The binder covered an exposed strand edge on a YhcH/YjgK/YiaL family protein from Selenomonadaceae, together with the largely hydrophobic sheet face beside it and the target's short C-terminal helix. All structures and binding effects described here were computed estimates, and it would take experiments to confirm them.

Target sequence: TTREADACFPETHQRFVDIQYLVEGEEYLGWCPLSPELSVRTPYDAARDVTFYERLVPESNLVLLPGSFAVLFPEDVHRPQVATEDGPVPVTKVVVKISTELL

Starting binder, a 76-residue minibinder: MTTREVEIKISKRRPLSEEERRLLRFYLRTPDEMAIRGLDSDGNFILILMAGDYQLRIVVEDGELESIEEGPREYQ

At the start, the binder's first strand paired with the target strand running from Val91 to Ser99, through backbone hydrogen bonds from binder Arg4, Val6, Ile8 and Ile10. The binder's first helix lay against target Phe73, Ile98, Leu102 and Leu103. Binder Pro31, Met34, Ile36 and Phe45 covered the sheet face formed by target Ile19, Tyr21, Phe69, Val94 and Val96.

Each mutant carried one change to the binder and was compared with the baseline, meaning the best design up to that point. A change was carried forward only if it improved on the baseline.

## Mutant 1: Glu7Arg

Glu7Arg, in the binder's first strand, was predicted to be neutral. The glutamate had rested against target Lys97, which the arginine only grazed. Placing a positive charge beside a lysine might have been costly, so the result suggested that this side-chain contact contributed little in the starting pose.

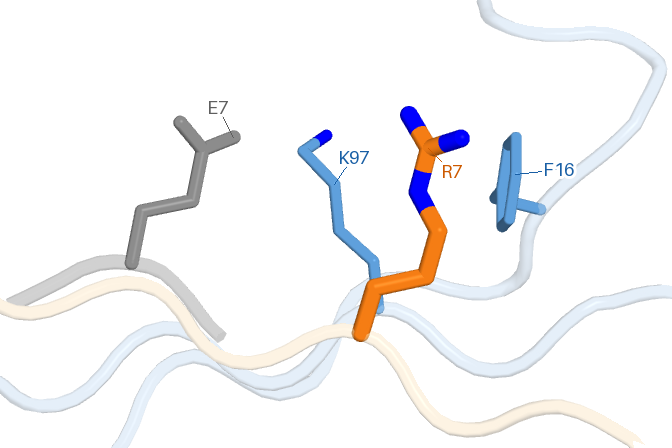
Glu7Arg near target Phe16 and Lys97, with the old binder laid onto the new pose, the old side chain in gray, the new one in orange and target residues in blue. Only one of the repeated predictions is pictured each time, with dashes for its possible hydrogen bonds; the text follows the consensus of the predictions, so the two can differ.

## Mutant 2: Glu33Ile

In the second strand, Glu33Ile was predicted to be deleterious. Both side chains made only glancing contact with target Phe69, so isoleucine gained no real hydrophobic packing. A backbone hydrogen bond appeared elsewhere, between binder Thr2 and target Val91, but nothing in the contacts explained the decline.

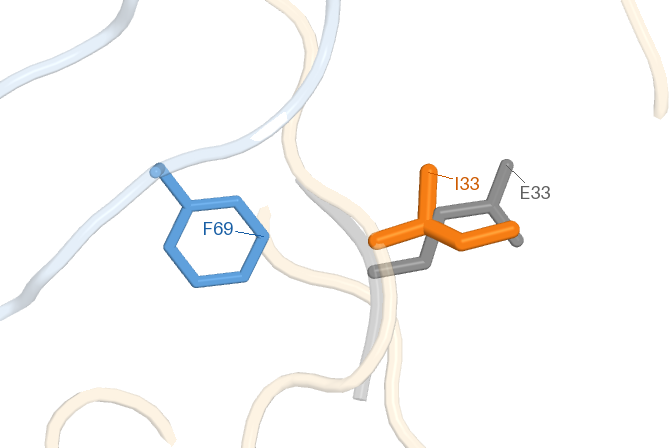
Glu33Ile beside target Phe69.

## Mutant 3: Lys9Ser

The loop change Lys9Ser was predicted to be neutral. Lysine had lain against target Phe16 and Lys97, and the much shorter serine hardly reached either. That packing appeared dispensable, perhaps because the backbone bonds on either side already held the segment in place.

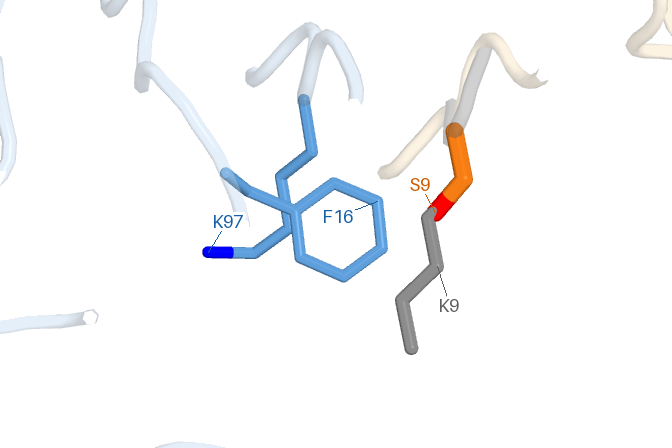
Lys9Ser with target Phe16 and Lys97.

## Mutant 4: Leu39Phe

Leu39Phe, in the loop after the second strand, was predicted to be deleterious. Leucine had brushed target Val94, whereas phenylalanine kept no consistent contact with the target. So little contact was lost that the cause may have lain in how the bulkier ring fitted within the binder.

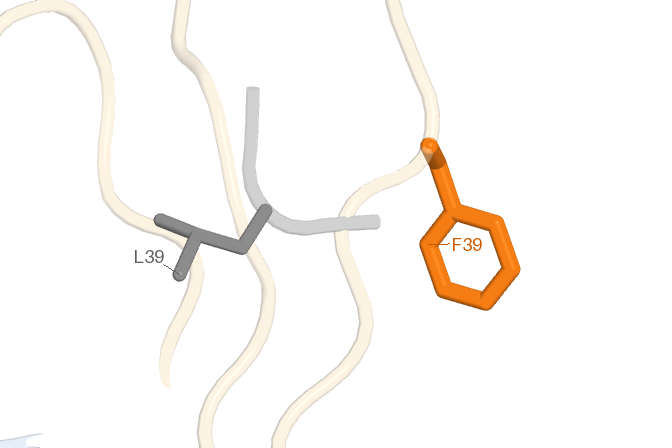
Leu39Phe with the old binder laid onto the new pose and no target residue near enough to draw.

## Mutant 5: Lys12Arg

The conservative change Lys12Arg was predicted to be neutral. Either residue leaned on target Leu102 from the binder's loop, as might be expected of two long, positively charged side chains. Binder Leu39 also settled against target Val94, without an evident benefit.

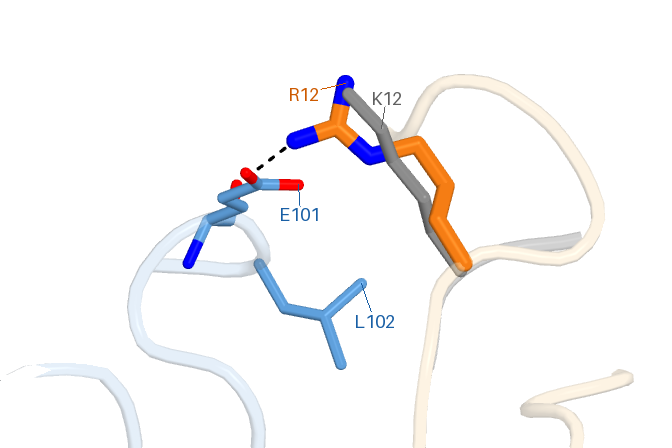
Lys12Arg next to target Glu101 and Leu102.

## Mutant 6: Thr3Ile

Near the start of the first strand, Thr3Ile was predicted to be neutral. Threonine had only skimmed target Val91, while isoleucine packed against both Val82 and Val91. A branched hydrophobic residue was a reasonable match for these valines, but the added contact did not improve the design.

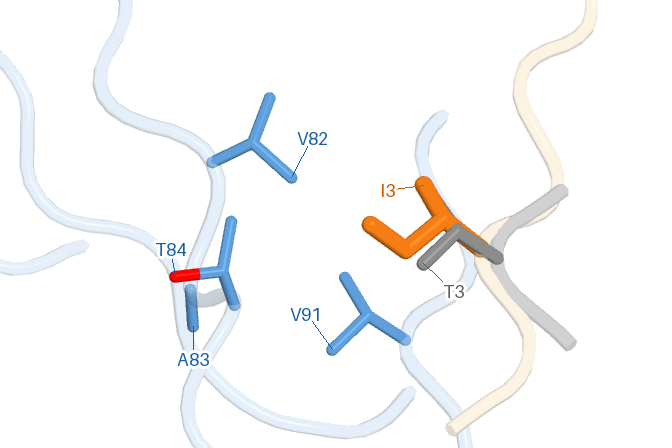
Thr3Ile among target Val82, Ala83, Thr84 and Val91.

## Mutant 7: Ile36Leu

Ile36Leu was predicted to be neutral. From the second strand, isoleucine had pressed against target Tyr21 and Val94, and leucine made just light contact with Val94 and Val96. The sheet face seemed to tolerate a looser fit here from a side chain of the same size and hydrophobic character.

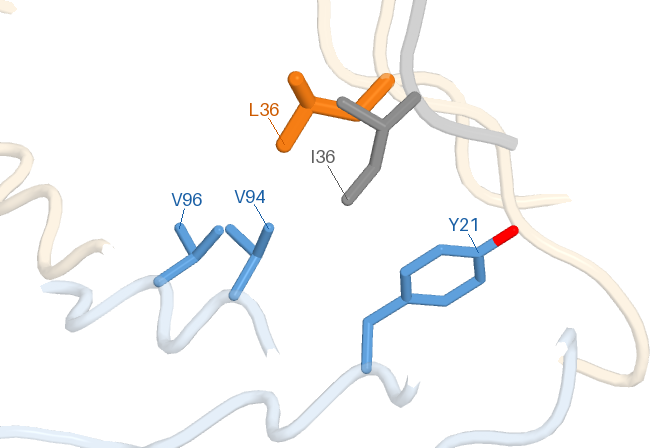
Ile36Leu with target Tyr21, Val94 and Val96.

## Mutant 8: Asp32Ile

At the beginning of the second strand, Asp32Ile was predicted to be deleterious. Neither residue did more than graze target Phe69, and binder Thr2 gained a backbone bond to target Val91, so the contacts offered no explanation. Aspartate often stabilizes turns, and it may have supported the binder's own shape here.

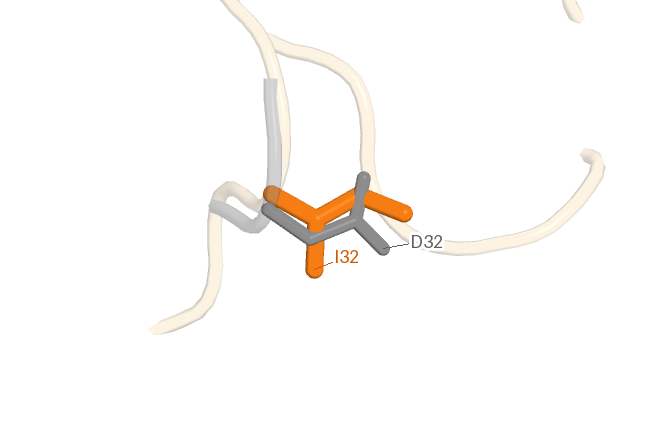
Asp32Ile, with no target residue close enough to be shown.

## Mutant 9: Arg21Phe

The helix change Arg21Phe was predicted to be deleterious. Arginine had hydrogen bonded to the backbone of target Glu101 and Leu103 while lying against Leu103. Phenylalanine lost all of this and only brushed Leu102. The end of a helix exposes backbone oxygens that suit a positively charged donor, and the ring's inability to bond to them probably accounted for the loss.

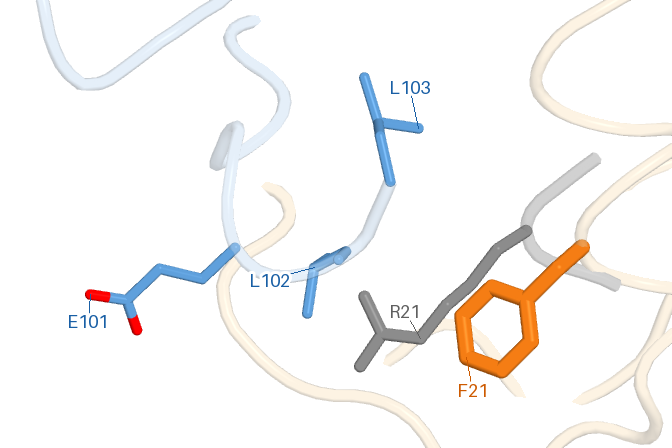
Arg21Phe beside target Glu101, Leu102 and Leu103.

## Mutant 10: Pro31Asp

Pro31Asp, in the loop between the helix and the second strand, was predicted to be deleterious. Both residues sat against target Phe69, and the backbone bond from binder Thr2 to target Val91 appeared again. A carboxylate was probably a poorer partner for the aromatic ring than nonpolar proline, and the loop may also have lost useful rigidity.

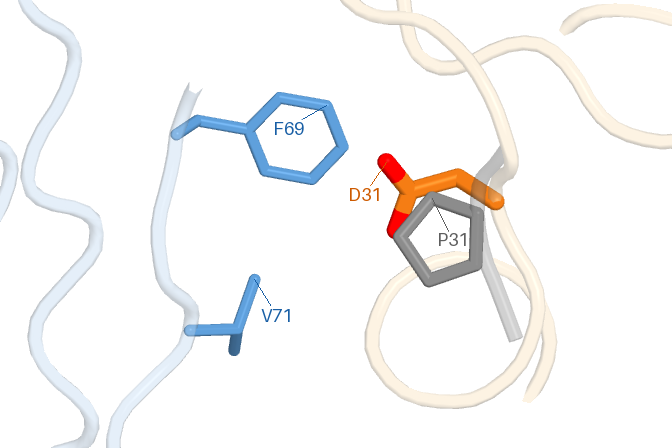
Pro31Asp near target Phe69 and Val71.

## Mutant 11: Arg29His

At the end of the helix, Arg29His was predicted to be neutral. Histidine preserved the packing against target Phe73 but gave up the salt bridge to Glu75. Elsewhere, binder Ile8 gained contact with target Val94, and binder Leu65 with target Leu102. Either the salt bridge was worth little or these gains made up for it.

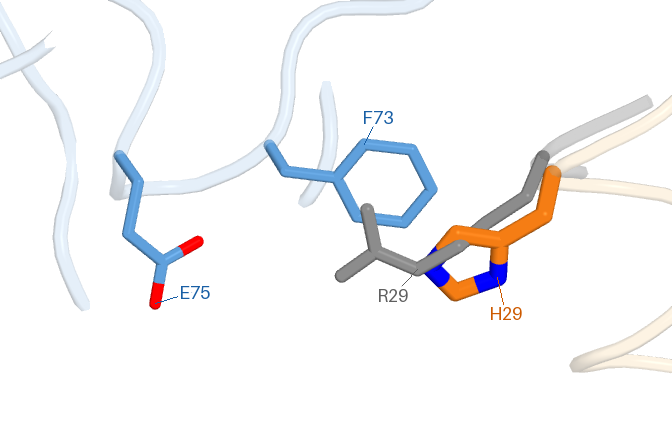
Arg29His with target Phe73 and Glu75.

## Mutant 12: Glu33Met

Glu33Met was predicted to be neutral. Like glutamate, methionine scarcely met target Phe69, and binder Arg21 lost its packing against target Leu103. Since this uncharged residue was tolerated, loss of charge alone was unlikely to explain the earlier Glu33Ile result. The position may have preferred a long, flexible side chain to one branched near the backbone.

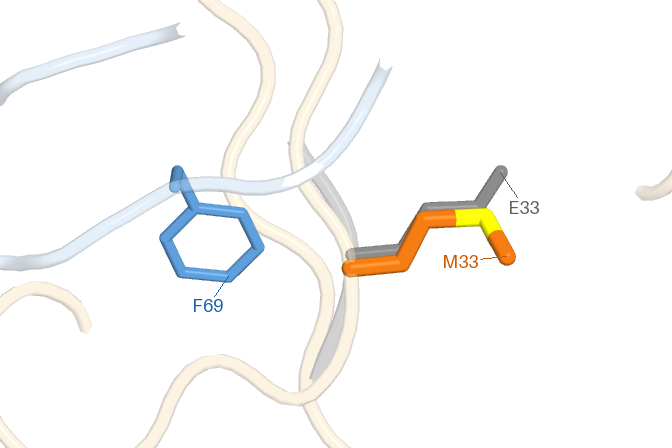
Glu33Met next to target Phe69.

## Mutant 13: Lys12Asn

The change Lys12Asn was predicted to be neutral. Asparagine, although shorter and uncharged, kept the contact with target Leu102. With lysine, arginine and asparagine all faring alike, this loop position did not appear to need a positive charge.

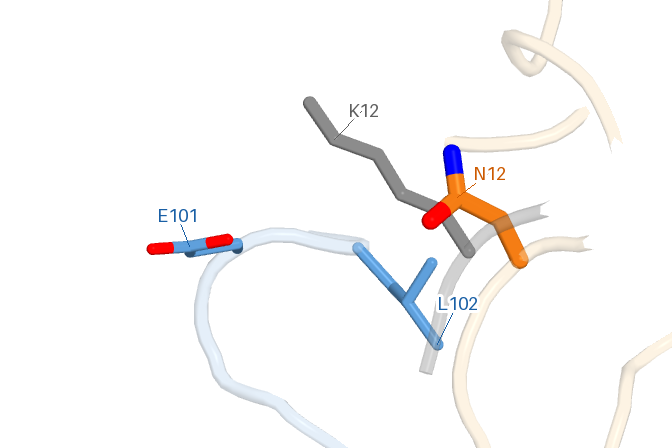
Lys12Asn near target Glu101 and Leu102.

## Mutant 14: Glu5Gln

In the first strand, Glu5Gln was predicted to be neutral, leaving the starting design as the baseline. Glutamine lay across target Lys93 and Val95 as glutamate had, but could not form the salt bridge to Lys93. Surface salt bridges compete with water and often add little, which may have been the case here.

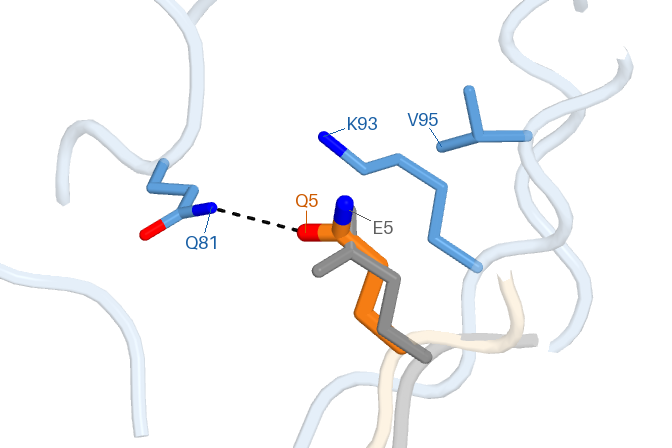
Glu5Gln with target Gln81, Lys93 and Val95.

## Mutant 15: Met1Val

At the binder's N-terminus, Met1Val was predicted to be beneficial, and this mutant became the baseline. Methionine had rested on target Pro90, whereas valine rested on Val91, and the pose shifted. Binder Thr2 now made backbone hydrogen bonds with target Val91 and Lys93, and binder Arg4 exchanged its bond to Val91 for one to Val95. Target Lys93 lost its backbone bond with binder Val6 and its packing with binder Glu5.

In effect, the strand pairing slid by two residues, with Thr2 taking the former place of Arg4. A slide of that length keeps side chains on the same face of a sheet but gives them new neighbors. Valine favors extended backbone shapes, and it may have helped draw the N-terminus into the pairing.

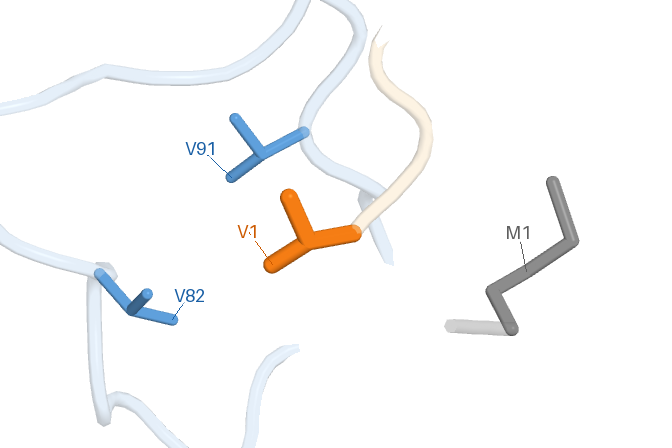
Met1Val near target Val82 and Val91, with the old binder laid onto the new pose.

## Mutant 16: Leu47Tyr

Leu47Tyr, in the third strand, was predicted to be strongly deleterious relative to the new baseline. Leucine had lightly touched target Ile19 and Ile98, while tyrosine packed against Val96 in a shifted pose.

The first strand slipped back toward its original pairing. Binder Val1 left target Val91, binder Thr2 lost its bond to Lys93, and binder Arg4 bonded to Val91 in place of Val95. Binder Thr3 and Glu5 gained packing against target Val91 and Lys93, respectively. A large ring with a polar hydroxyl probably fitted poorly in this hydrophobic part of the interface.

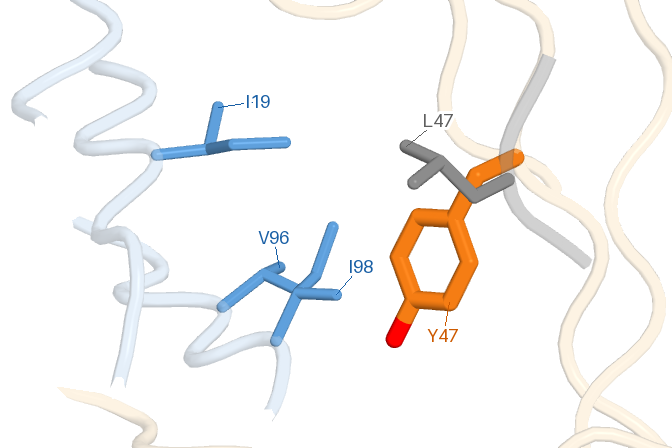
Leu47Tyr among target Ile19, Val96 and Ile98.

## Mutant 17: Glu7Met

The first-strand change Glu7Met was predicted to be deleterious. In the baseline, glutamate lay against target Phe16, but methionine lay on Val95 and Lys97 as the pose moved. The older pairing returned, with binder Arg4 bonding to target Val91, and binder Glu5 and Val6 rejoining target Lys93. Binder Val1, Thr2 and Arg4 lost their newer contacts with target Val91, Lys93 and Val95, respectively.

Methionine may have favored the earlier alignment and so worked against Met1Val. That reading was consistent with the neutral Glu7Arg result, obtained when there was no shifted pairing to lose.

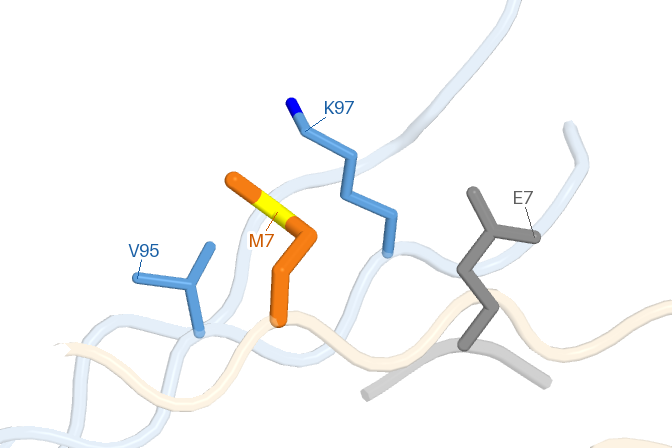
Glu7Met beside target Val95 and Lys97, with the old binder laid onto the new pose.

## Mutant 18: Ile10His

Ile10His, in the loop after the first strand, was predicted to be beneficial and joined Met1Val in the baseline. Isoleucine had packed against target Leu102, whereas histidine only skimmed Glu101 and Leu102. Binder Glu7 also lost its contact with target Phe16.

These losses did not explain the improvement. One possibility was that the strand slide had moved position 10 away from target Val96 and Ile98 to a more exposed spot, where a polar residue was more suitable.

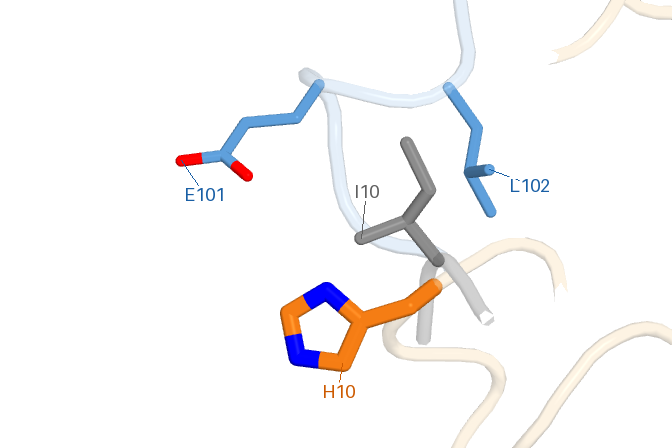
Ile10His next to target Glu101 and Leu102.

## Mutant 19: Asp32Trp

Asp32Trp was predicted to be deleterious and was not kept. For all its size, tryptophan made only the same marginal contact with target Phe69 as aspartate, so the interface gave no clear cause. Together with Asp32Ile, the result suggested that this position suited a small polar residue better than a hydrophobic one.

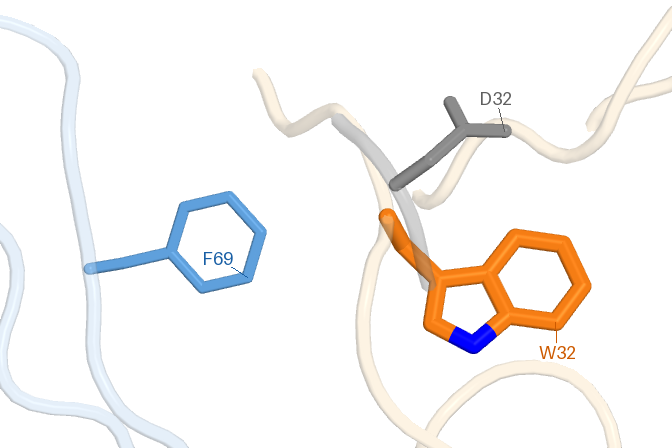
Asp32Trp beside target Phe69.

## The final design

The best design carried Met1Val and Ile10His. It was predicted to be far better than the starting binder, and its interface was modelled with confidence.

Final sequence: VTTREVEIKHSKRRPLSEEERRLLRFYLRTPDEMAIRGLDSDGNFILILMAGDYQLRIVVEDGELESIEEGPREYQ

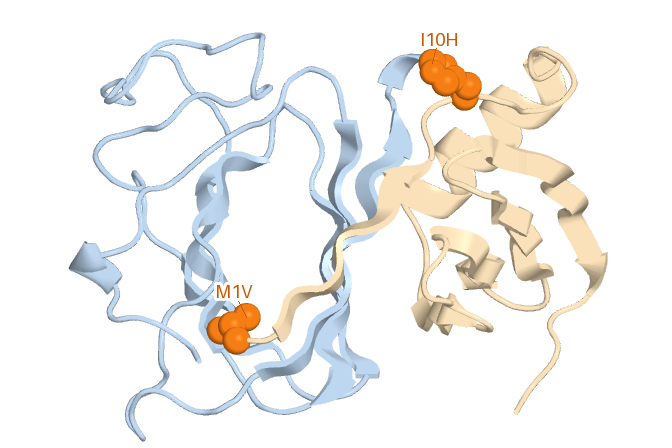
The whole final complex, with the target in pale blue, the binder in pale orange and the side chains changed by Met1Val and Ile10His as orange spheres.

## What the target wanted from a binder

The predictions favored a strand paired along target Val91 to Ser99 through the backbones of binder Thr2, Arg4, Val6 and Ile8. Valine at position 1 went with this alignment, which set the hydrophobic side chains of binder Val6 and Ile8 against target Val96, with Ile8 also reaching Ile98 and Leu102. Histidine was preferred to isoleucine at position 10, although it was tried only after Met1Val.

On the helix, the predictions favored a hydrogen bond donor, arginine, at position 21 to meet the target's C-terminal backbone. Binder Leu16, Leu24 and Leu28 supplied nonpolar cover for target Phe73, Ile98, Leu102 and Leu103, and binder Arg25 bonded to the Leu103 backbone. Nonpolar binder Pro31, Met34, Ile36 and Phe45 covered the sheet face. Positions 16, 24, 25, 28, 34 and 45 were never varied, so their roles rested on the modelled contacts alone. In the starting pose, positions 3, 5, 7, 9, 12, 29 and 36 tolerated the changes tried, even where a salt bridge was lost.

The predictions argued against the aromatic residues tried at positions 21, 39 and especially 47. They also disfavored aspartate at 31, hydrophobic replacements for Asp32, isoleucine at 33, and changes such as Glu7Met that returned the first strand toward its original pairing.